The target is a DUF2492 family protein from Vibrio.

Target sequence: MSRSVHGHKVMDLLSESDKVFNKVEFLKEMAITFGEDAAFHTCSEKELSAEGLIDLLLNKGKFIESENGLTMAANSRCDH

Starting nanobody, numbered sequentially along the chain: QVQLQESGGGLVQPGGSLRLSCAASGRIDDNYAWSWFRQAPGKEREFVAVAFWRRGRIFYADSVQGRFTVSRDDAKNTVYLQMNSLKPEDTAVYYCAIDRIGPYRRGETYWGQGTQVTVSS

Modelled complex:
């Protein structure tokens, strides 16, 4: 089984990078960093694809997408 | 250590086509992602495409989607970028790069030296 990566690790990847990524670039970065077959989870969801996790985080307002790329919303981490 | 060399750049009119090559000095297994980037004068380097060969997934920047195609020739350790319907905005130095794919920590990116593409009347 591919290891499951918590969404916090993905948020860390985005927030700790000096680069601004659009969605496609960030999908590439996630695959390079965590592996092409990695699955993802959050406090409430399991077995997410990389794209599924990004879409979930956008839908929950934890990621913000703009013309310049993806950014983190304030207080967006799961506290548990 | 692996060296990458791009070739195939040149001057072309708008609407034209070019095929870039990126040759590696040795065998690169499917644990590496192959990318193309470009940099226009006075701008930051921007992502063009990336290929993940193990599962055959290829991703493109929106600005080139439908016009550019990545392929490979395993026997020659070479990756290609077919560029069609070229626009003046595609003018840039094009770079090939490889990255080792996880699951551990991010490794170092290996870059080629670049090949100039100029799209002009």
């Amino acid at each position: 089984m591919s290891r499951s990566v918590h969404g916090h690790k993905v948020m860390d990847l985005l927030s700790e990078s000096d680069k601004v990524f659009n969605k496609v670039e960030f999908l590439k970065e996630m695959a390079i960093t965590f592996g092409e077959d990695a699955a993802f989870h959050t406090c409430s969801e399991k077995e997410l694809s990389a794209e599924g996790l990004i879409d979930l985080l956008l839908n929950k307002g934890k990621f913000i997408e703009s013309e310049n790329g993806l950014t983190m919303a304030a207080n967006s981490r799961c506290d548990h | 250590q692996v060296q990458l060399q791009e070739s195939g750049g040149g001057l072309v009119q708008p609407g034209g086509s070019l095929r870039l090559s990126c040759a590696a000095s040795g065998r690169i297994d499917d644990n590496y992602a192959w990318s193309w980037f470009r940099q226009a004068p006075g701008k930051e380097r921007e992502f063009v495409a990336v290929a993940f060969w193990r599962r055959g997934r290829i991703f493109y920047a929106d600005s080139v989607q439908g016009r550019f195609t990545v392929s490979r020739d395993d026997a020659k350790n070479t990756v290609y970028l077919q560029m069609n319907s070229l626009k003046p905005e595609d003018t840039a130095v094009y770079y090939c790069a490889i990255d080792r794919i996880g699951p551990y920590r991010r490794g170092e990116t290996y870059w080629g030296q670049g090949t100039q593409v100029t799209v002009s009347s």

All structures and binding effects described here are computed predictions rather than measurements.

We begin by mutating valine 50 to glutamate and phenylalanine 52 to valine in the binder's CDR2. Predicted binding is weaker, so we keep the starting sequence as the parent. Both original residues pack against target Lys28, and Phe52 also reaches Ala31 and Glu36. The variant cannot be placed reliably, perhaps because it gives up nonpolar packing.

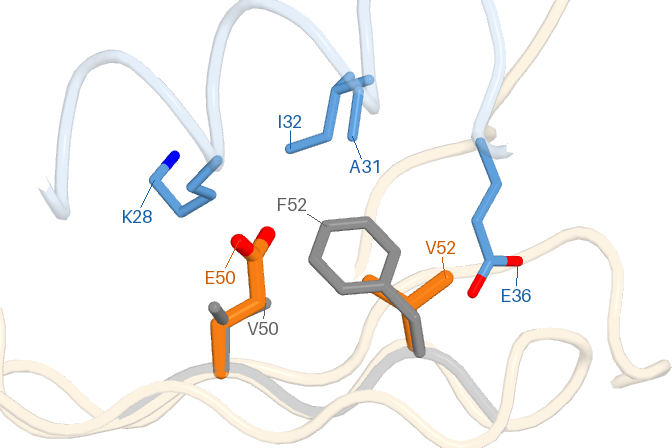
Valine 50 to glutamate and phenylalanine 52 to valine, overlaid on the parent's pose, with old side chains gray, new ones orange, and target Lys28, Ala31, Ile32 and Glu36 blue. In every panel, a dashed line is a polar contact in that particular model; the text counts only contacts that most of the models share.

Mutating arginine 106 to lysine in CDR3 is predicted to be damaging, and we discard it. The arginine, though near the target's like-charged Lys28, forms a salt bridge with Glu29 and rests on Ile32. Lysine keeps the charge but yields no dependable pose, suggesting that arginine's reach or broad guanidinium group matters.

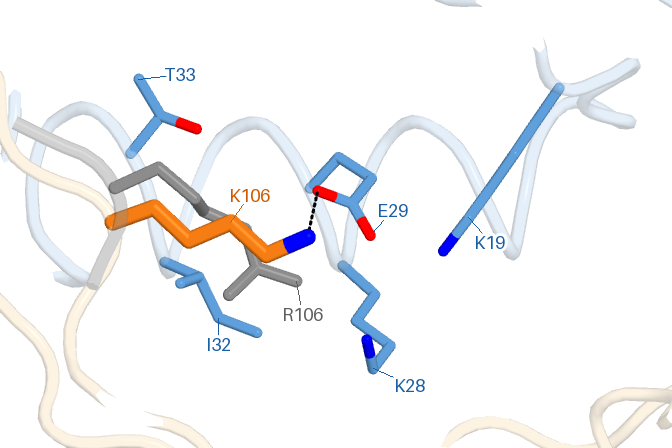
Arginine 106 to lysine, with target Lys19, Lys28, Glu29, Ile32 and Thr33.

Next come phenylalanine 59 to isoleucine in CDR2 and tyrosine 104 to glutamine in CDR3. Predicted binding is stronger, and this becomes the parent sequence. Phe59 only grazes target Val24, while isoleucine grazes Lys28 too. Position 104 loses a faint contact with target Thr33, and binder Ile101 stops packing on Gly35. These small shifts do not explain the gain.

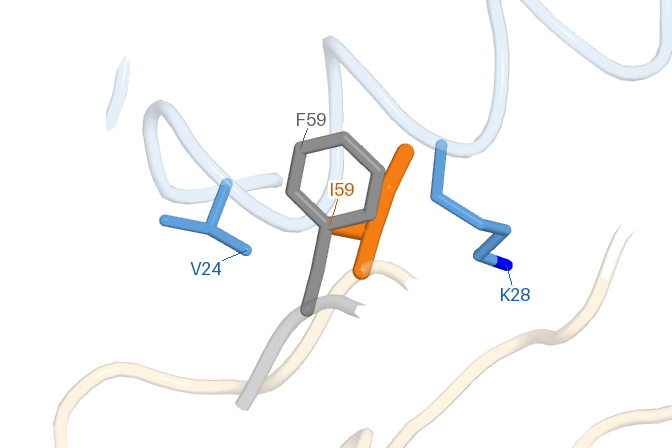
Phenylalanine 59 to isoleucine, with target Val24 and Lys28.

Aspartate 99 to glutamate, in CDR3, is predicted to be advantageous and is carried forward. Both residues pack on target Ile32, but glutamate's extra methylene brings a salt bridge with Lys28, apparently outweighing its closeness to the negative Glu29. Binder Arg55 and Arg57 also gain backbone hydrogen bonds to target Glu36.

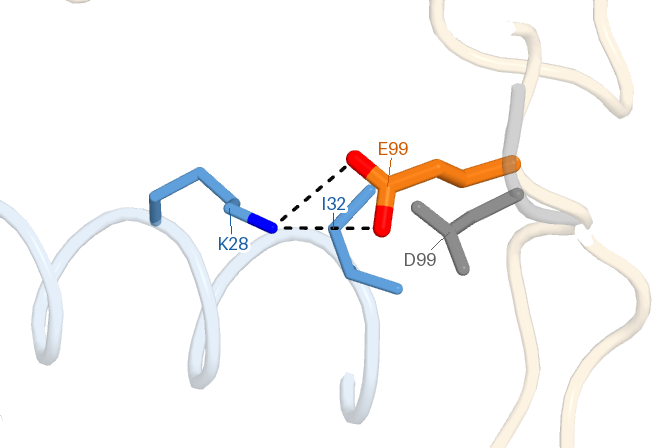
Aspartate 99 to glutamate, with target Lys28 and Ile32.

With tryptophan 53 to valine in CDR2, the nanobody is more likely to bind, by the model, and we keep the mutation. Tryptophan merely brushes target Glu36 and valine makes no lasting contact, so any benefit is probably indirect, perhaps through loop shape.

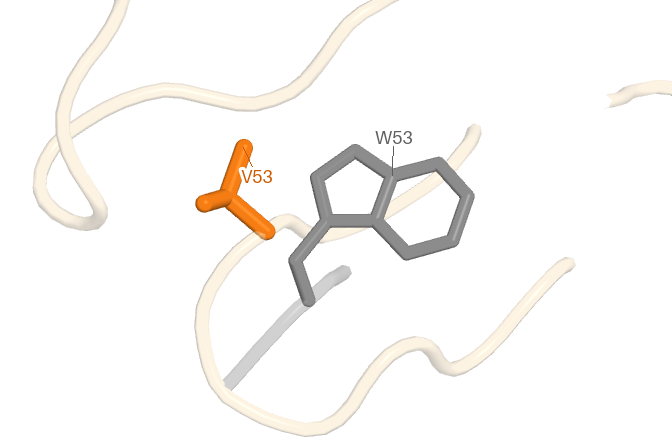
Tryptophan 53 to valine, with no target residue near enough to draw.

We now pair arginine 55 to histidine in CDR2 with proline 103 to leucine in CDR3. The pair is predicted to be tolerated, without gain, so the parent stays. Histidine still packs on target Glu36 and Asp37 and hydrogen-bonds to both, but gives up the Asp37 salt bridge. Where proline skims target Thr33, leucine forms a backbone hydrogen bond and packs on Phe34.

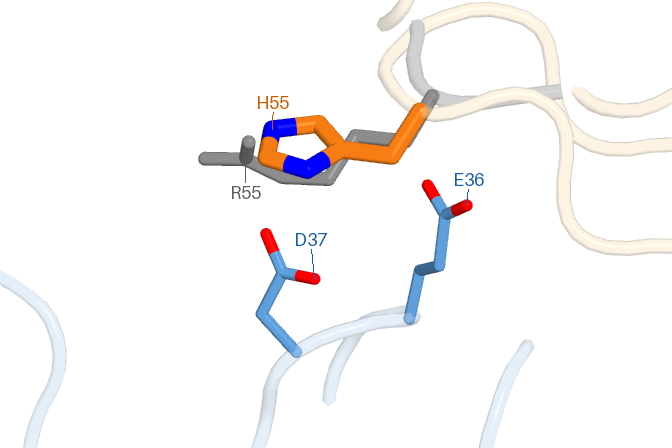
Arginine 55 to histidine, with target Glu36 and Asp37.

Arginine 57 to lysine in CDR2, together with isoleucine 101 to valine in CDR3, gives stronger predicted binding and a new parent sequence. Lysine packs on target Glu36, as arginine does, and makes a backbone hydrogen bond to it. Valine settles against target Ile32, replacing light contacts with Ala31, Ile32 and Gly35. Either mutation could be responsible.

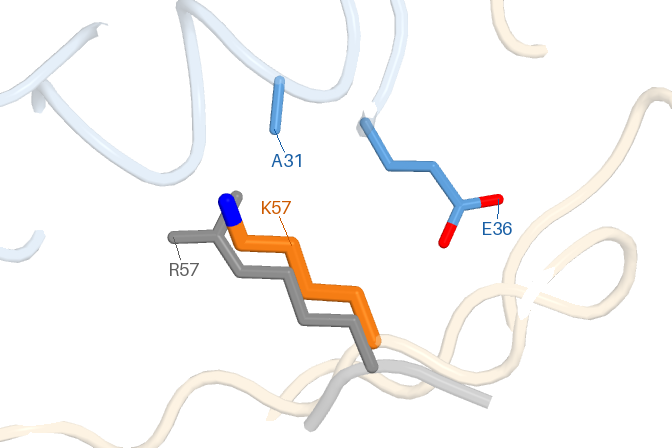
Arginine 57 to lysine, with target Ala31 and Glu36.

Proline 103 to leucine, tried alone, leaves predicted binding about the same and is not retained. Unlike proline, leucine has a backbone NH to offer, and it again bonds to the main chain of target Thr33 and packs on Phe34. New contacts need not bring a net gain.

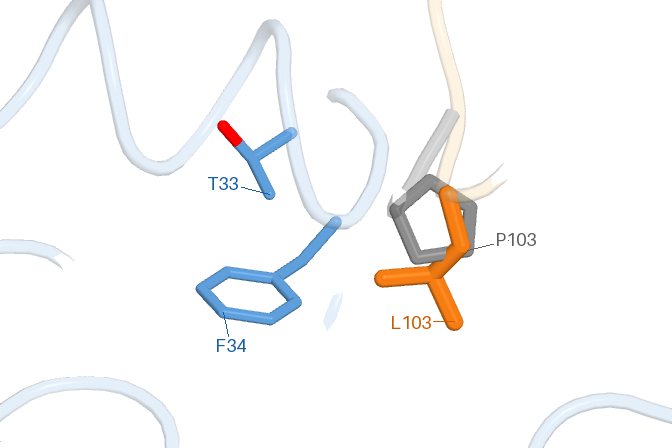
Proline 103 to leucine, with target Thr33 and Phe34.

Mutating isoleucine 59 to phenylalanine is predicted to be severely damaging, so isoleucine stays. In the current parent it packs on target Lys28, whereas the ring lies against Leu27 and Ala31. Although binder Lys57 gains a hydrogen bond to the Glu36 backbone, the smaller, branched residue seems to suit this helix better.

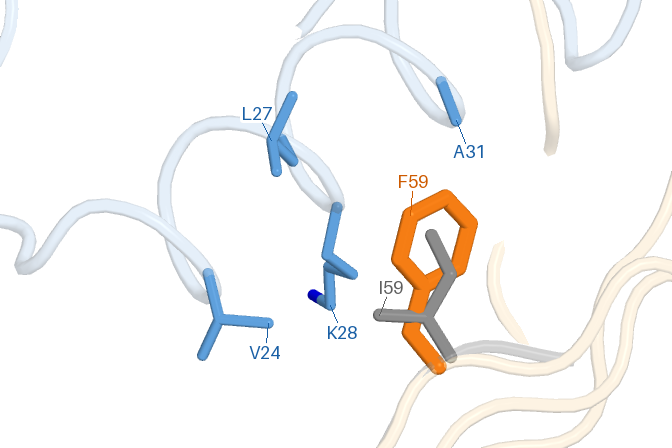
Isoleucine 59 to phenylalanine, with target Val24, Leu27, Lys28 and Ala31.

Combining isoleucine 59 to phenylalanine with glutamine 104 to tyrosine weakens predicted binding, and we keep neither. The ring again trades target Lys28 for Leu27 and Ala31. Tyr104 bonds backbone to backbone with target Thr33, where glutamine has no steady contact, and binder Gly56 and Lys57 gain hydrogen bonds to Glu36. The loss is smaller than with Phe59 alone, so tyrosine may partly compensate.

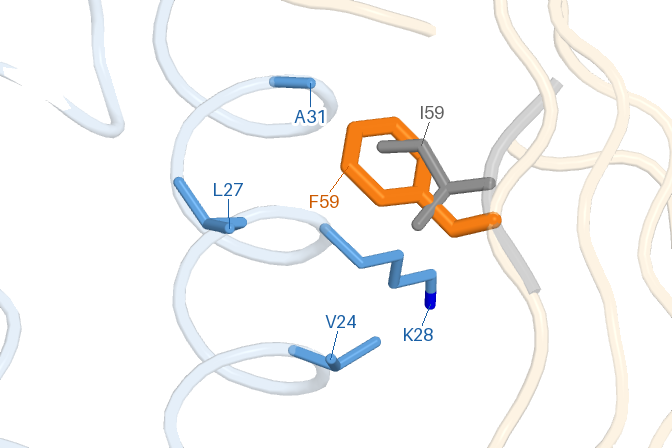
Isoleucine 59 to phenylalanine, in the variant with Tyr104, beside target Val24, Leu27, Lys28 and Ala31.

Arginine 54 to lysine, in CDR2, is predicted to be tolerated but no better, leaving the parent unchanged. Both positive side chains only brush target Glu36. Elsewhere, binder Gly56 gains a backbone hydrogen bond to Glu36, and Arg106 forms a salt bridge with Glu29 while approaching Lys28, with no evident net benefit.

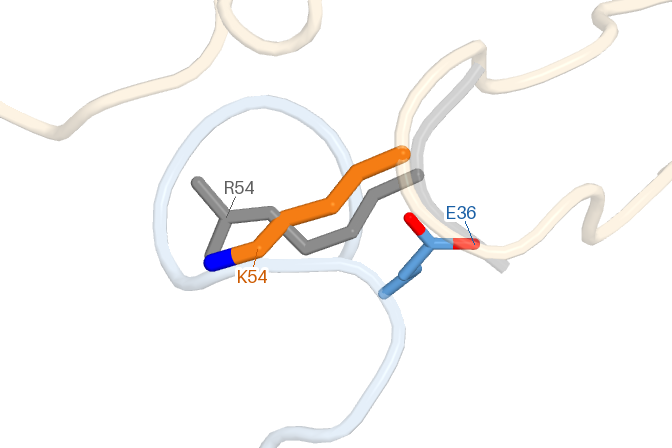
Arginine 54 to lysine, with target Glu36.

Now we take arginine 55 to threonine along with proline 103 to leucine. By the model, this variant is more likely to bind, and it becomes the parent sequence. Threonine keeps the packing and backbone bond to target Glu36 and adds a hydrogen bond to it. It gives up Asp37, but binder Arg54 now forms salt bridges with both acids, while Lys57 shifts to the Glu36 backbone. Leu103 bonds to the backbone of target Thr33. Since leucine alone is neutral, the gain probably involves threonine, perhaps by making room for Arg54.

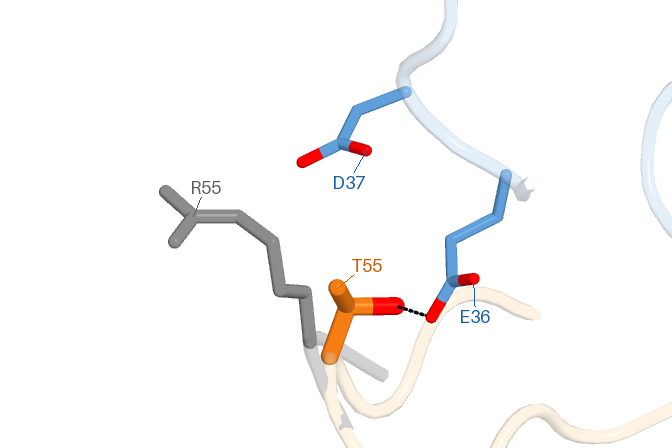
Arginine 55 to threonine, with target Glu36 and Asp37.

For glycine 102 to leucine in CDR3, predicted binding is weaker, and glycine stays. Leucine preserves the backbone bond to target Ile32 and adds packing on Phe34 and Gly35. However, binder Leu103 and Gln104 lose their backbone bonds to Thr33, and Thr55 loses its backbone bond to Glu36. A side chain here may push the loop out of alignment.

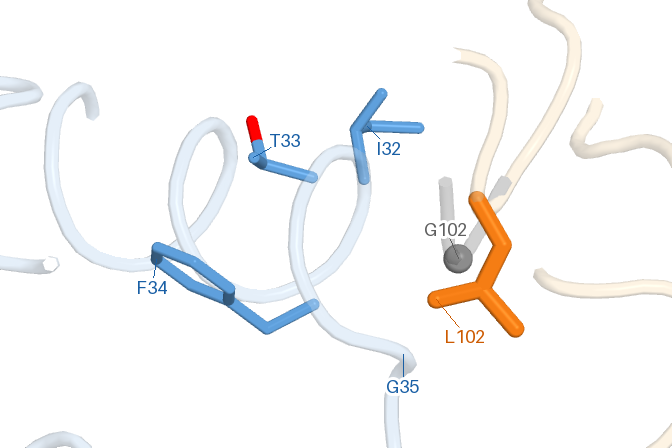
Glycine 102 to leucine, with target Ile32, Thr33, Phe34 and Gly35.

Glutamate 99 to valine makes the nanobody far less likely to bind, by the model, and is dropped. Glutamate both packs on target Ile32 and pairs with Lys28. Valine is short and uncharged, and no reliable pose emerges, consistent with that salt bridge being an anchor.

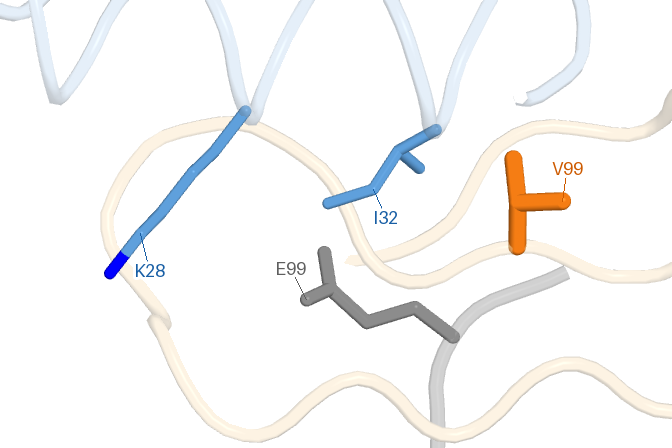
Glutamate 99 to valine, with target Lys28 and Ile32.

Together, leucine 103 to histidine and glutamine 104 to leucine are predicted to be damaging, so the parent stands. His103 keeps the backbone bond to target Thr33, but Leu104 loses its own and only skims Thr33 and Phe34. Binder Val101 also leaves Ile32, Arg106 loses a hydrogen bond to Ser17, and Thr55 loses its backbone bond to Glu36. The disturbance cannot be assigned to either mutation.

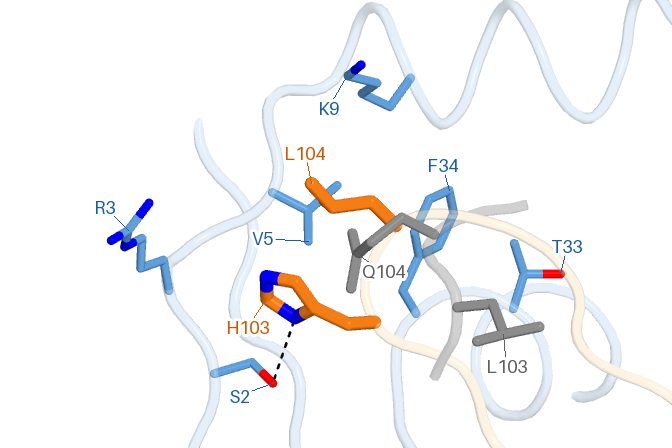
Leucine 103 to histidine and glutamine 104 to leucine, with target Ser2, Arg3, Val5, Lys9, Thr33 and Phe34.

With valine 50 to tryptophan and leucine 103 to tyrosine, predicted binding is much weaker, and both are discarded. In the parent, Val50 packs on target Lys28 and Leu103 bonds to the Thr33 backbone. The variant has no trustworthy pose, and either ring might crowd the interface.

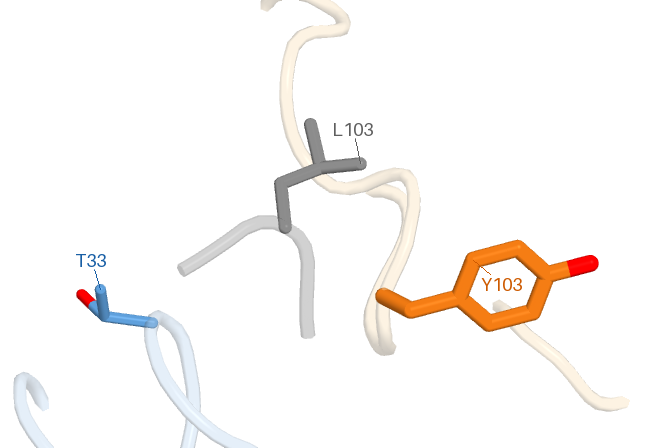
Leucine 103 to tyrosine, overlaid on the parent's pose, with target Thr33.

Valine 50 to phenylalanine plus arginine 54 to threonine is predicted to be highly damaging, and we keep the parent. Threonine cannot form Arg54's salt bridges with target Glu36 and Asp37, while phenylalanine may fit poorly against Lys28. The model finds no convincing pose, and the two effects cannot be separated.

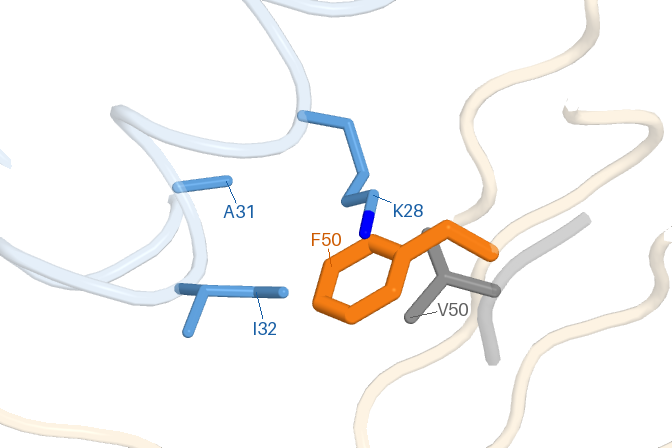
Valine 50 to phenylalanine, with target Lys28, Ala31 and Ile32.

The best design is therefore the parent sequence carrying Val53, Thr55, Lys57, Ile59, Glu99, Val101, Leu103 and Gln104. Its modelled interface is confident, and its predicted binding is far stronger than at the start.

Final sequence: QVQLQESGGGLVQPGGSLRLSCAASGRIDDNYAWSWFRQAPGKEREFVAVAFVRTGKIIYADSVQGRFTVSRDDAKNTVYLQMNSLKPEDTAVYYCAIERVGLQRRGETYWGQGTQVTVSS

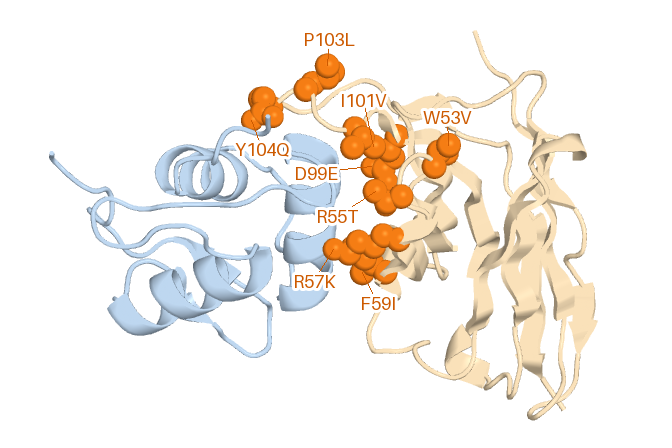
The whole final complex, with the target pale blue, the binder pale orange, and side chains that differ from the start as orange spheres.

What does this target want? Along its helix, the predictions favor nonpolar packing: binder Phe47 from the framework against Glu25 and Lys28, Val50 against Lys28, and Phe52 and Val101 against Ile32. They also favor an acid at position 99 long enough to reach Lys28. At the target's acidic loop, Glu36 and Asp37, they favor positive and hydrogen-bonding partners, namely Arg54, Thr55 and Lys57. Binder residues 102 to 104 hold the backbone of target Ile32 and Thr33, with glycine preferred at 102, and Arg106 finishes against Ser17.

The predictions argue against phenylalanine at binder position 59, valine at 99, leucine at 102 and lysine at 106. They also suggest leaving Val50 alone, since every variant replacing it fares worse, although each carries a second mutation.